Side-chain swaps in a nanobody against dynein light chain

The target is dynein light chain from Panagrolaimomorpha, possibly a single domain of it: MKALTSPTLSSSSTSSTTINDDSIEPRITIKTVETENQKLLYAQQIIRELILSGKREEKDVAAKLKQSFDKTFGGTWHCIVGTSFGANLTHLENSFLYFYVENFAVMIFKCV

The starting nanobody, numbered sequentially along its chain, is: EVQLVESGGGLVQAGGSLRLSCVASGITISSQFMAWYRQPPGNERDWVATISRWMPLYADSVKGRFTVSRDNAKNTLYLQMNSLEPEDTATYYCWDLTRDIWGQGTLVTVSS

Backbone model:
């Protein structure tokens, strides 16, 4: 077995090389939005910030989204993040959103 | 010691304007995800605006009237409030997502 030390060309050291193409933000695909568009945009910005800061554990992302939604919009919100899951739930009117970030599904909703 | 300190609140007639400031010390706020909230008398805290690396976001009730901005050289977050209405009466707080810290608040009273 060879040593795979791939120090991989970490690119960003100090060389300002340049024009990177698009510094690609994570791709977001909307599935269902039954709430105000501002909540969807808010969730997207939180997730982008978390990803840029290197936080990618599904449960940690879910916890931060839920905590931020509670603080910002009031009530008690719930959040599920994962790559594959089924869900069957009942939520309050105007309190459900569901979208993907890359291949992670994110579901945020309020039940009572 | 990390602190956020709001100022600029006061009494203003309906239709008037105020600019609130939130001066940060102990942390650098450039590029940070930060927000303004307000707590009307006797009510829960409501979100007002968010500023981050991306476009600012606003609650529907203030969109078009309020503008959030940041002066990195002064390490200060601002909220410009125009066309004030009595319903804007509240204590206004700034908040930093990463450290989950709040300022002490500044009171805005809009008389009719």
């Amino acid at each position: 077995m060879k040593a795979l030390t791939s120090p991989t060309l970490s690119s960003s050291s100090t060389s300002s090389t340049t024009i990177n193409d698009d510094s690609i933000e994570p791709r977001i695909t909307i599935k269902t939005v039954e709430t105000e568009n501002q909540k969807l945009l808010y969730a997207q910005q939180i997730i982008r910030e978390l990803i840029l800061s290197g936080k990618r554990e599904e449960k940690d992302v879910a916890a931060k989204l839920k905590q931020s939604f509670d603080k910002t919009f009031g009530g008690t919100w719930h959040c599920i993040v994962g790559t594959s899951f089924g869900a069957n739930l009942t939520h309050l009117e105007n309190s459900f959103l569901y979208f993907y970030v890359e291949n992670f599904a994110v579901m945020i909703f309020k039940c009572v | 010691e990390v602190q956020l300190v709001e100022s600029g609140g006061g009494l203003v007639q309906a239709g008037g304007s105020l600019r609130l400031s939130c001066v940060a010390s102990g942390i650098t706020i450039s590029s940070q995800f930060m927000a303004w909230y307000r707590q009307p008398p006797g009510n829960e805290r409501d979100w007002v605006a968010t500023i981050s690396r991306w476009m600012p976001l606003y609650a529907d009730s203030v969109k078009g009237r309020f503008t959030v901005s940041r002066d990195n050289a002064k390490n200060t977050l601002y909220l410009q409030m125009n066309s004030l209405e009595p319903e804007d009466t509240a204590t206004y707080y700034c908040w930093d997502l990463t450290r989950d810290i709040w300022g002490q608040g500044t009171l805005v009273t809009v008389s009719s």

All structures and binding outcomes here are computed predictions, not experimental measurements.

The first variant carries S52T in the binder's CDR2, where serine hydrogen-bonds to target Q45. It is predicted to bind far more weakly than the starting design, which remains the working design. No reliable bound arrangement emerges, and the contacts do not explain why one added methyl group costs so much.

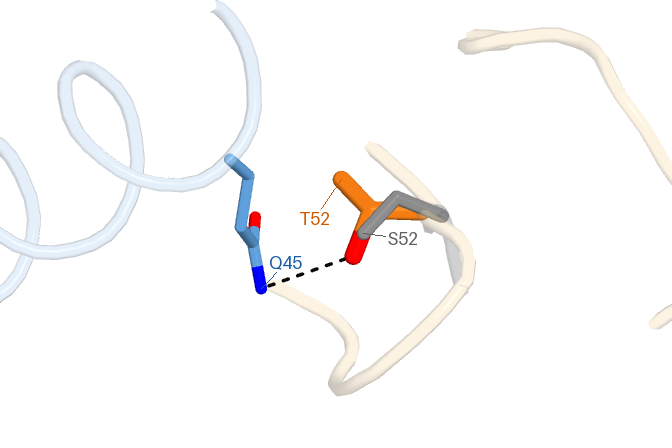
S52T beside target Q45, with the old side chain gray, the new one orange and target residues blue. Throughout, dashed lines are the polar contacts of just the one model drawn; some don't hold up in repeat predictions, and the text doesn't count them.

F33W and T50P come together. F33, in CDR1, rests against target Y42, Q45, I46 and E49 along one helix, while T50, in CDR2, grazes Y42 and Q45. This variant is a much weaker predicted binder, with no dependable placement. The larger ring may crowd the helix, or proline may distort the binder's backbone.

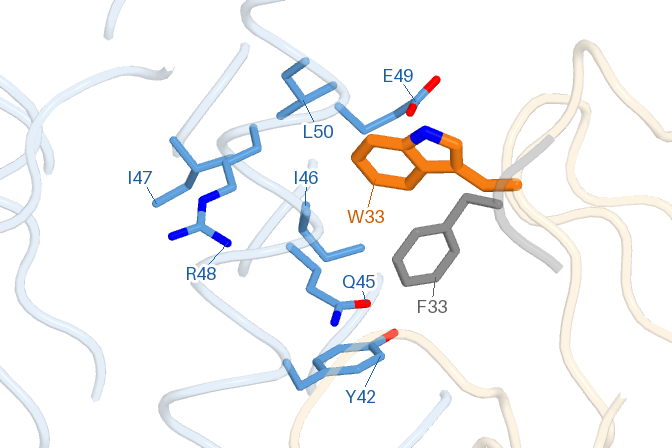
F33W overlaid on the earlier pose, near target Y42, Q45, I46 and E49.

M55R and L57W both alter CDR2. M55 makes a backbone hydrogen bond to target Q45, and L57 lies against L41, Y42 and Q45. Of the two designs, the working design is the better predicted binder by far. The variant cannot be placed with confidence, perhaps because one or both larger side chains do not fit.

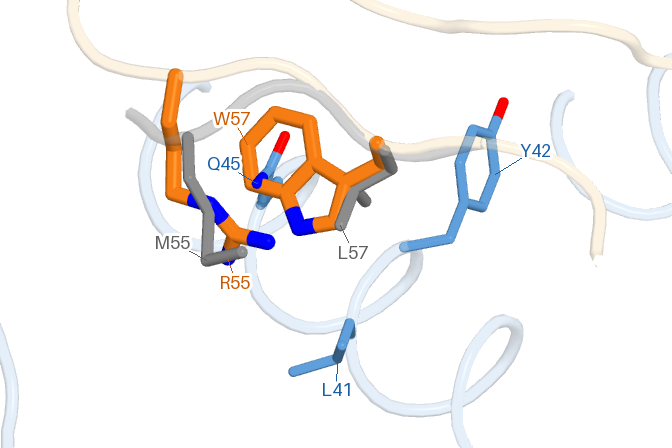
M55R and L57W overlaid on the earlier pose, near target L41, Y42 and Q45.

S31K replaces a CDR1 serine that has no lasting contact with the target. Predicted binding after the swap is stronger, and this becomes the working design. The lysine forms a salt bridge with D22 in a target loop, so its length and positive charge probably recruit a partner that serine cannot reach.

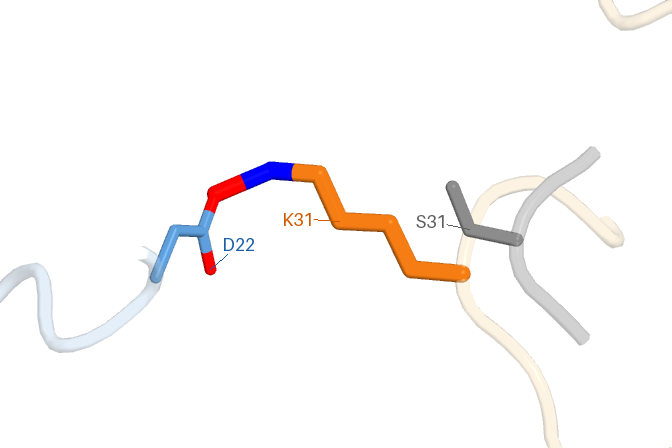
S31K beside target D22.

M55H changes the residue whose backbone bonds to target Q45, this time alone. The swap presumably makes the binder far inferior to the working design, and its position on the target is uncertain. A backbone bond does not require methionine, but a rigid ring may disturb the loop that presents it.

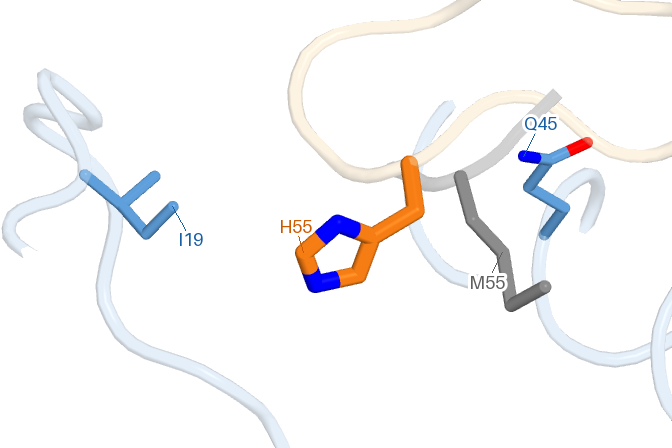
M55H near target I19 and Q45.

S52T returns, now with K31 present, again replacing the serine bonded to target Q45. Predicted binding deteriorates sharply, and no convincing complex forms. The new lysine is evidently not enough to make threonine acceptable here.

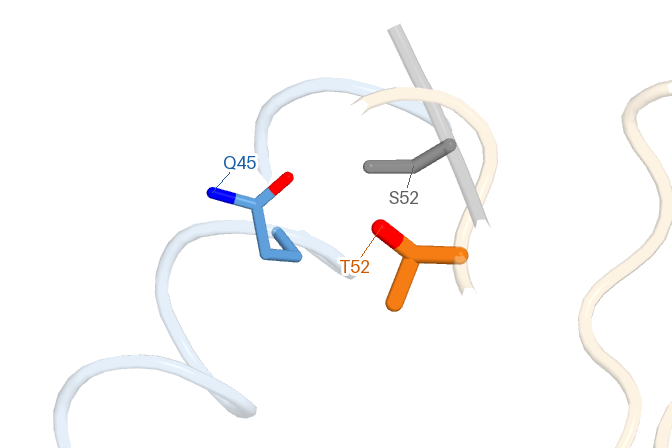
S52T beside target Q45.

L57S shortens the leucine lying against target L41, Y42 and Q45. This binder is expected to bind much more weakly than the working design and has no trustworthy pose. A small polar serine probably leaves the nonpolar surfaces of L41 and Y42 uncovered.

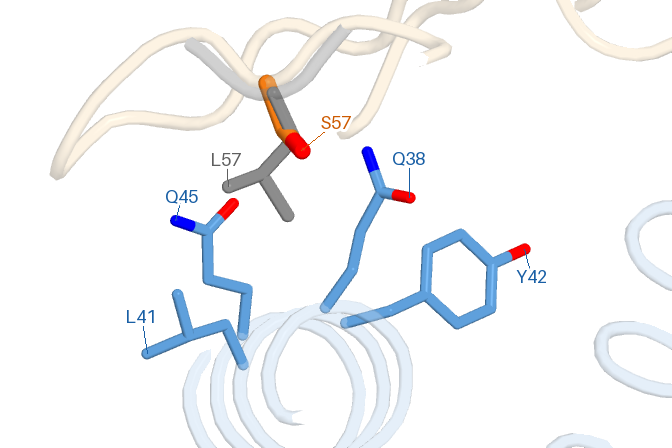
L57S overlaid on the earlier pose, near target Q38, L41, Y42 and Q45.

F33W is next paired with M55E, changing the ring against target Y42, Q45, I46 and E49 and the residue backbone-bonded to Q45. The variant is a far weaker predicted binder, with no settled position. Both variants containing W33 fare poorly, but each has a second swap, so tryptophan cannot be singled out.

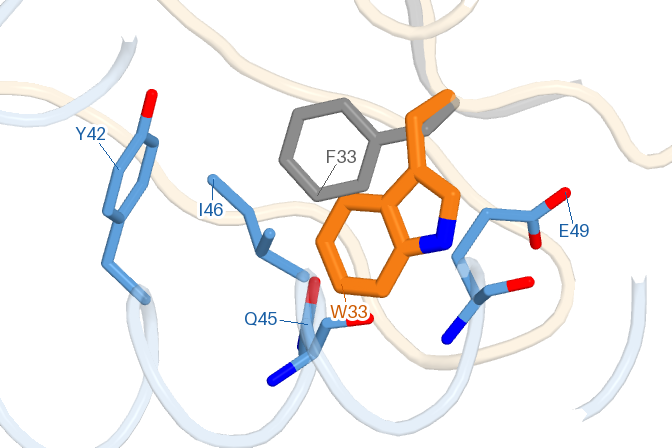
F33W overlaid on the earlier pose, near target Y42, Q45, I46 and E49.

M55N and W95E alter the same Q45-bonded position and a CDR3 tryptophan resting on target K71. The prediction favors the working design. N55 keeps the backbone bond, and E95 forms a salt bridge with K71. Binder R45 gains packing on K71, and W47 and T50 on Y42, but F33 loses packing on Y42, Y37 on K71 and W54 on Q45. The new contacts apparently do not repay the lost aromatic ones, though either swap could be responsible.

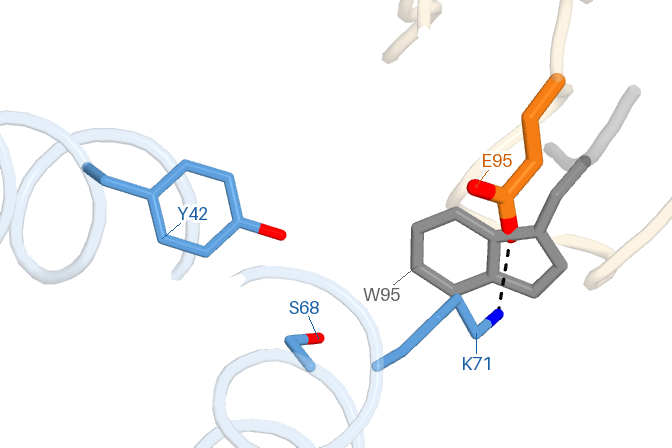
W95E near target Y42, S68 and K71.

T50Q and M55A enlarge the threonine grazing target Y42 and Q45 and shrink the methionine backbone-bonded to Q45. Computed binding is much weaker, and the binder's placement is unresolved. Crowding at 50 and a less well supported loop at 55 are both possible causes.

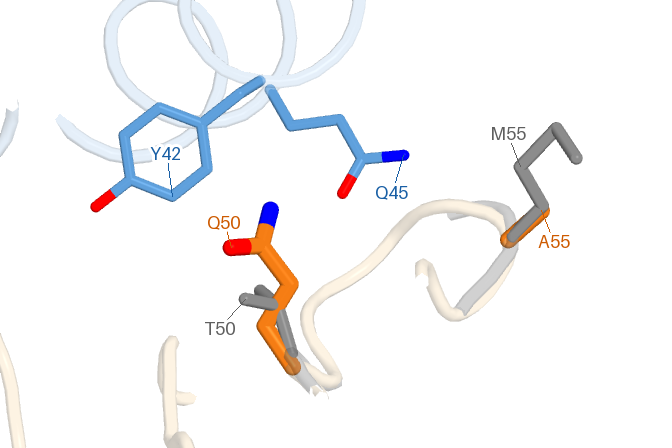
T50Q and M55A overlaid on the earlier pose, near target Y42 and Q45.

S52T is now combined with T98L. S52 bonds to target Q45, while T98, in CDR3, only brushes target K55 and K64. The pair presumably makes the binder superior, and both swaps enter the working design. T52 keeps the hydrogen bond and also packs against Q45, while L98 lies against target E49, S53 and K55. Binder L97 gains packing on E49 and loses it on I46, and L57 loses it on Q45. Since S52T alone fares badly in this background, the leucine makes the difference, probably by covering the carbon portions of those polar side chains. Whether threonine helps or is merely tolerated is unknown.

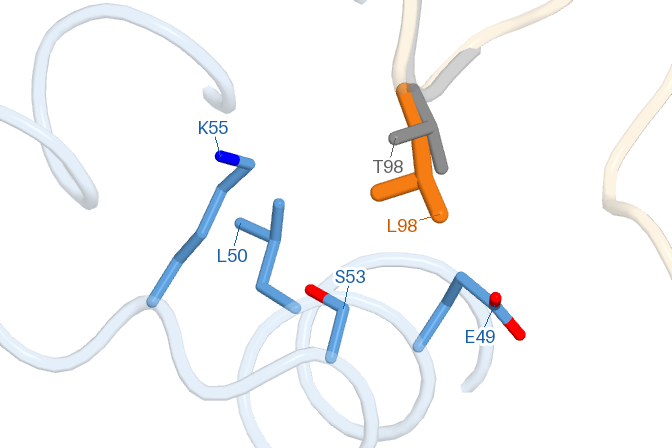
T98L near target E49, L50, S53 and K55.

D100E lengthens a CDR3 acid that forms a salt bridge with target K71. Predicted binding deteriorates, and the swap is not kept. Glutamate pairs with target K64 instead, so the extra methylene exchanges one lysine for another, apparently an unfavorable trade in this setting.

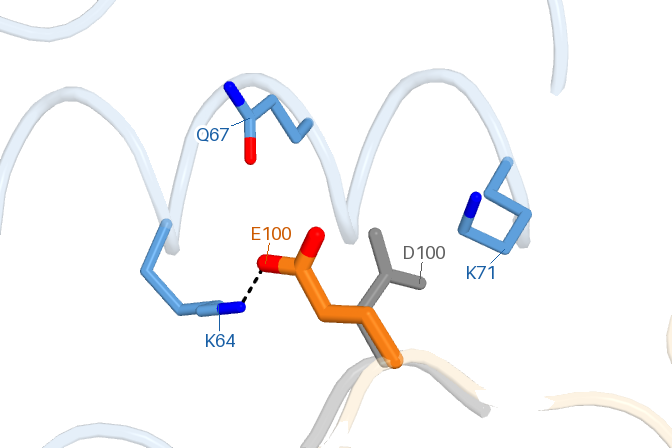
D100E near target K64, Q67 and K71.

Y58H replaces a CDR2 tyrosine at the fringe of target Q38. This binder is predicted to bind far more weakly than the working design. H58 makes a backbone hydrogen bond to Q38, but M55 exchanges its backbone bond to Q45 for simple packing, and L97 loses its packing on E49. The tyrosine may help position CDR2 despite making little contact itself.

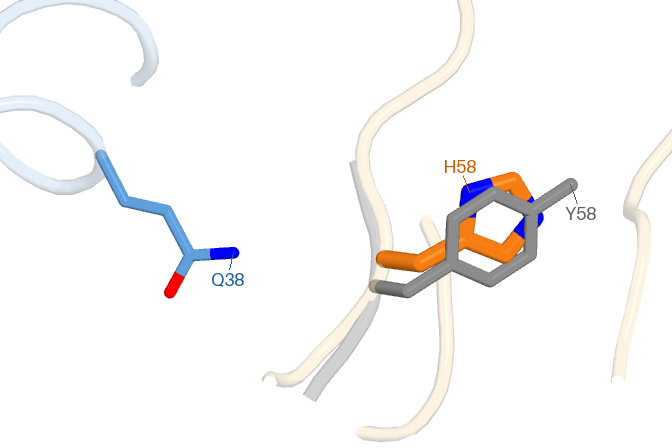
Y58H beside target Q38.

R53P and Y58F alter that same tyrosine near target Q38 and a CDR2 arginine that pairs with target E49 and rests on L52. The variant is a much weaker predicted binder, with no credible docking. Proline removes the charge and restricts the backbone, a plausible cause, although the lost tyrosine hydroxyl may also matter.

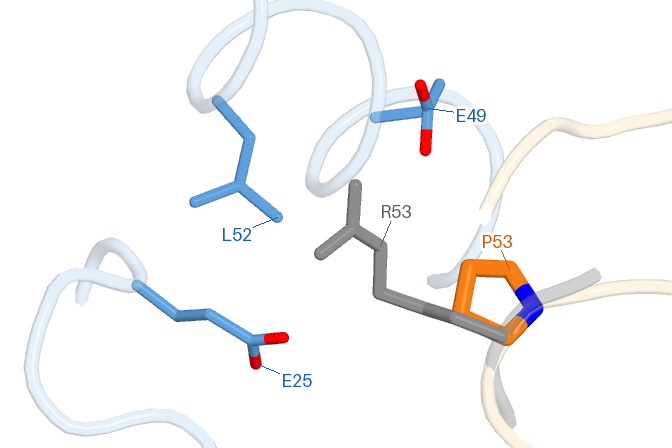
R53P overlaid on the earlier pose, near target E25, E49 and L52.

K31W replaces the CDR1 lysine, which in the current model only skims target E49 and does not show its earlier bridge to D22. The working design is the better predicted binder of the two. Tryptophan also only skims E49, so the contacts reveal little, though losing a positive charge near acidic residues may count.

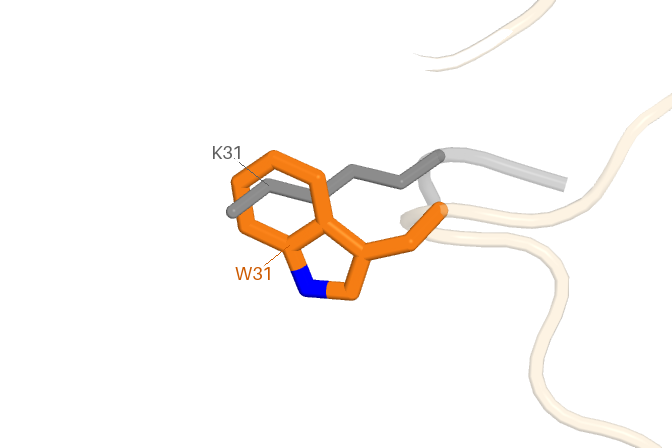
K31W, with no target residue close enough to draw.

L97F and D100E both change CDR3. L97 packs against target E49 and K64 and makes a backbone hydrogen bond to K64, while D100 pairs with K71. Predicted binding is stronger, and both swaps join the working design. F97 keeps the leucine's contacts and adds target I46 and L50, E100 pairs with K64, and binder W54 loses its packing on E25. Because D100E alone is unfavorable, the gain points to phenylalanine, whose larger ring probably fills this hydrophobic patch better.

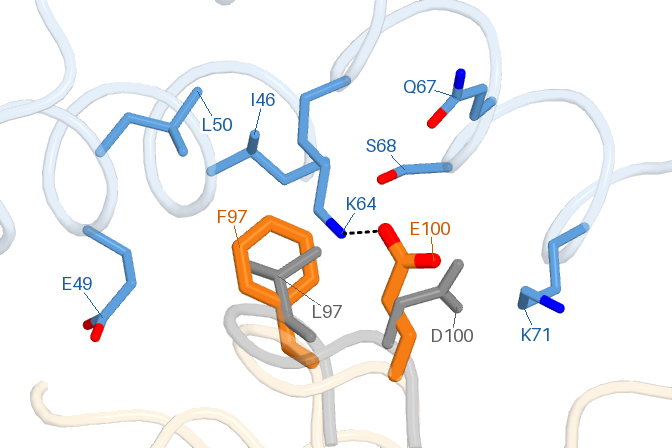
L97F and D100E near target I46, E49, L50, K64 and K71.

K31Y and F33L both change CDR1. K31 now shows its bridge to target D22 again, and F33 covers Y42, Q45, I46 and E49. The pair presumably makes the binder inferior to the working design. Y31 merely brushes E49, L33 retains only I46 and E49, and binder W54 loses its packing on L52. The missing salt bridge, the reduced coverage of the helix, or both could explain the decline.

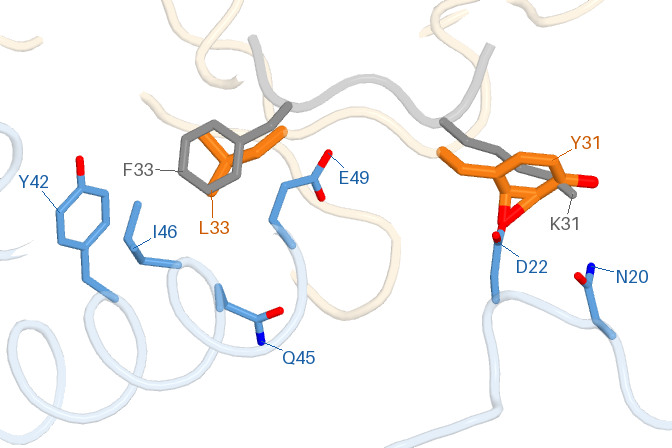
K31Y and F33L near target D22, Y42, Q45, I46 and E49.

F97V shrinks the residue that lies against target I46, E49, L50 and K64 and is backbone-bonded to K64. Predicted binding deteriorates greatly. Valine loses all these contacts and only grazes Y42. Binder Y37 gains a hydrogen bond to the K71 backbone, M55 packing on Q45 and L98 packing on K64, but M55 loses its backbone bond, L57 its packing on L41 and L98 its packing on S53. Valine seems too short to fill the patch, letting the wider interface shift.

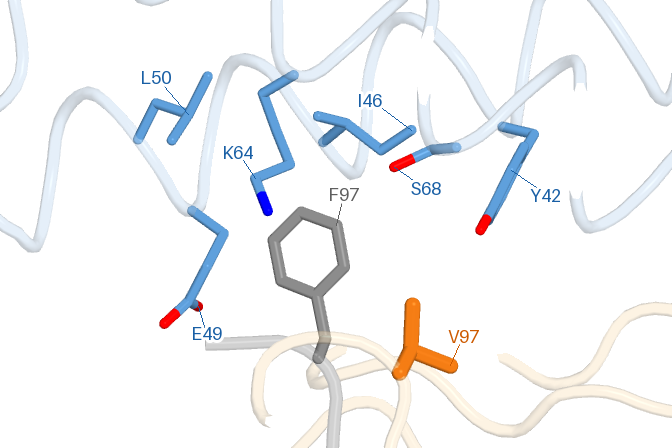
F97V near target Y42, I46, E49, L50 and K64.

W54S and L57Q replace two hydrophobic CDR2 residues with polar ones. W54 lies against target Q45, R48 and L52, and L57 against Q38, L41 and Y42. This binder is expected to bind far more weakly than the working design, and its pose is unreliable. Lost nonpolar coverage is the likely reason, consistent with L57S, though the share due to W54S is unknown.

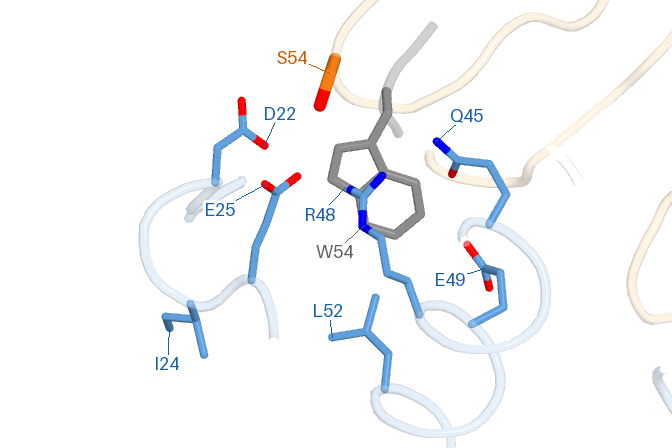
W54S near target E25, Q45, R48, E49 and L52.

The best design overall carries S31K, S52T, L97F, T98L and D100E. It is predicted to bind far better than the starting nanobody, with moderate confidence in the modelled interface. Its sequence is: EVQLVESGGGLVQAGGSLRLSCVASGITISKQFMAWYRQPPGNERDWVATITRWMPLYADSVKGRFTVSRDNAKNTLYLQMNSLEPEDTATYYCWDFLREIWGQGTLVTVSS

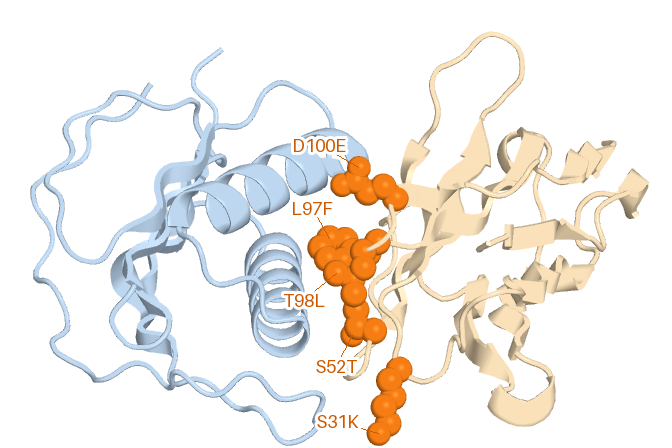
The whole final complex, with the target pale blue, the binder pale orange and the changed side chains as orange spheres.

For this target, the predictions favor broad hydrophobic coverage of the helical surface from Q38 to S53. At binder position 97, phenylalanine does better than leucine and far better than valine, reaching target I46, L50 and K64. Leucine suits 98, against E49 and S53, and 57, against L41 and Y42. Binder F33 and W54 appear worth keeping, though they are only changed in pairs. Binder Y37, W47, W95 and W102 supply further aromatic contacts, chiefly around target K71 to F73.

The favored polar contacts are binder K31 with target D22, R53 with E49, and hydrogen bonds to Q45 from position 52 and the backbone of M55. An acid at 100 meets a target lysine, but E100 succeeds only alongside F97, just as T52 succeeds only alongside L98. The predictions argue against shrinking the hydrophobic contacts or making them polar, against aromatic residues at 31, and against replacing M55 or Y58, which may help hold CDR2 in shape.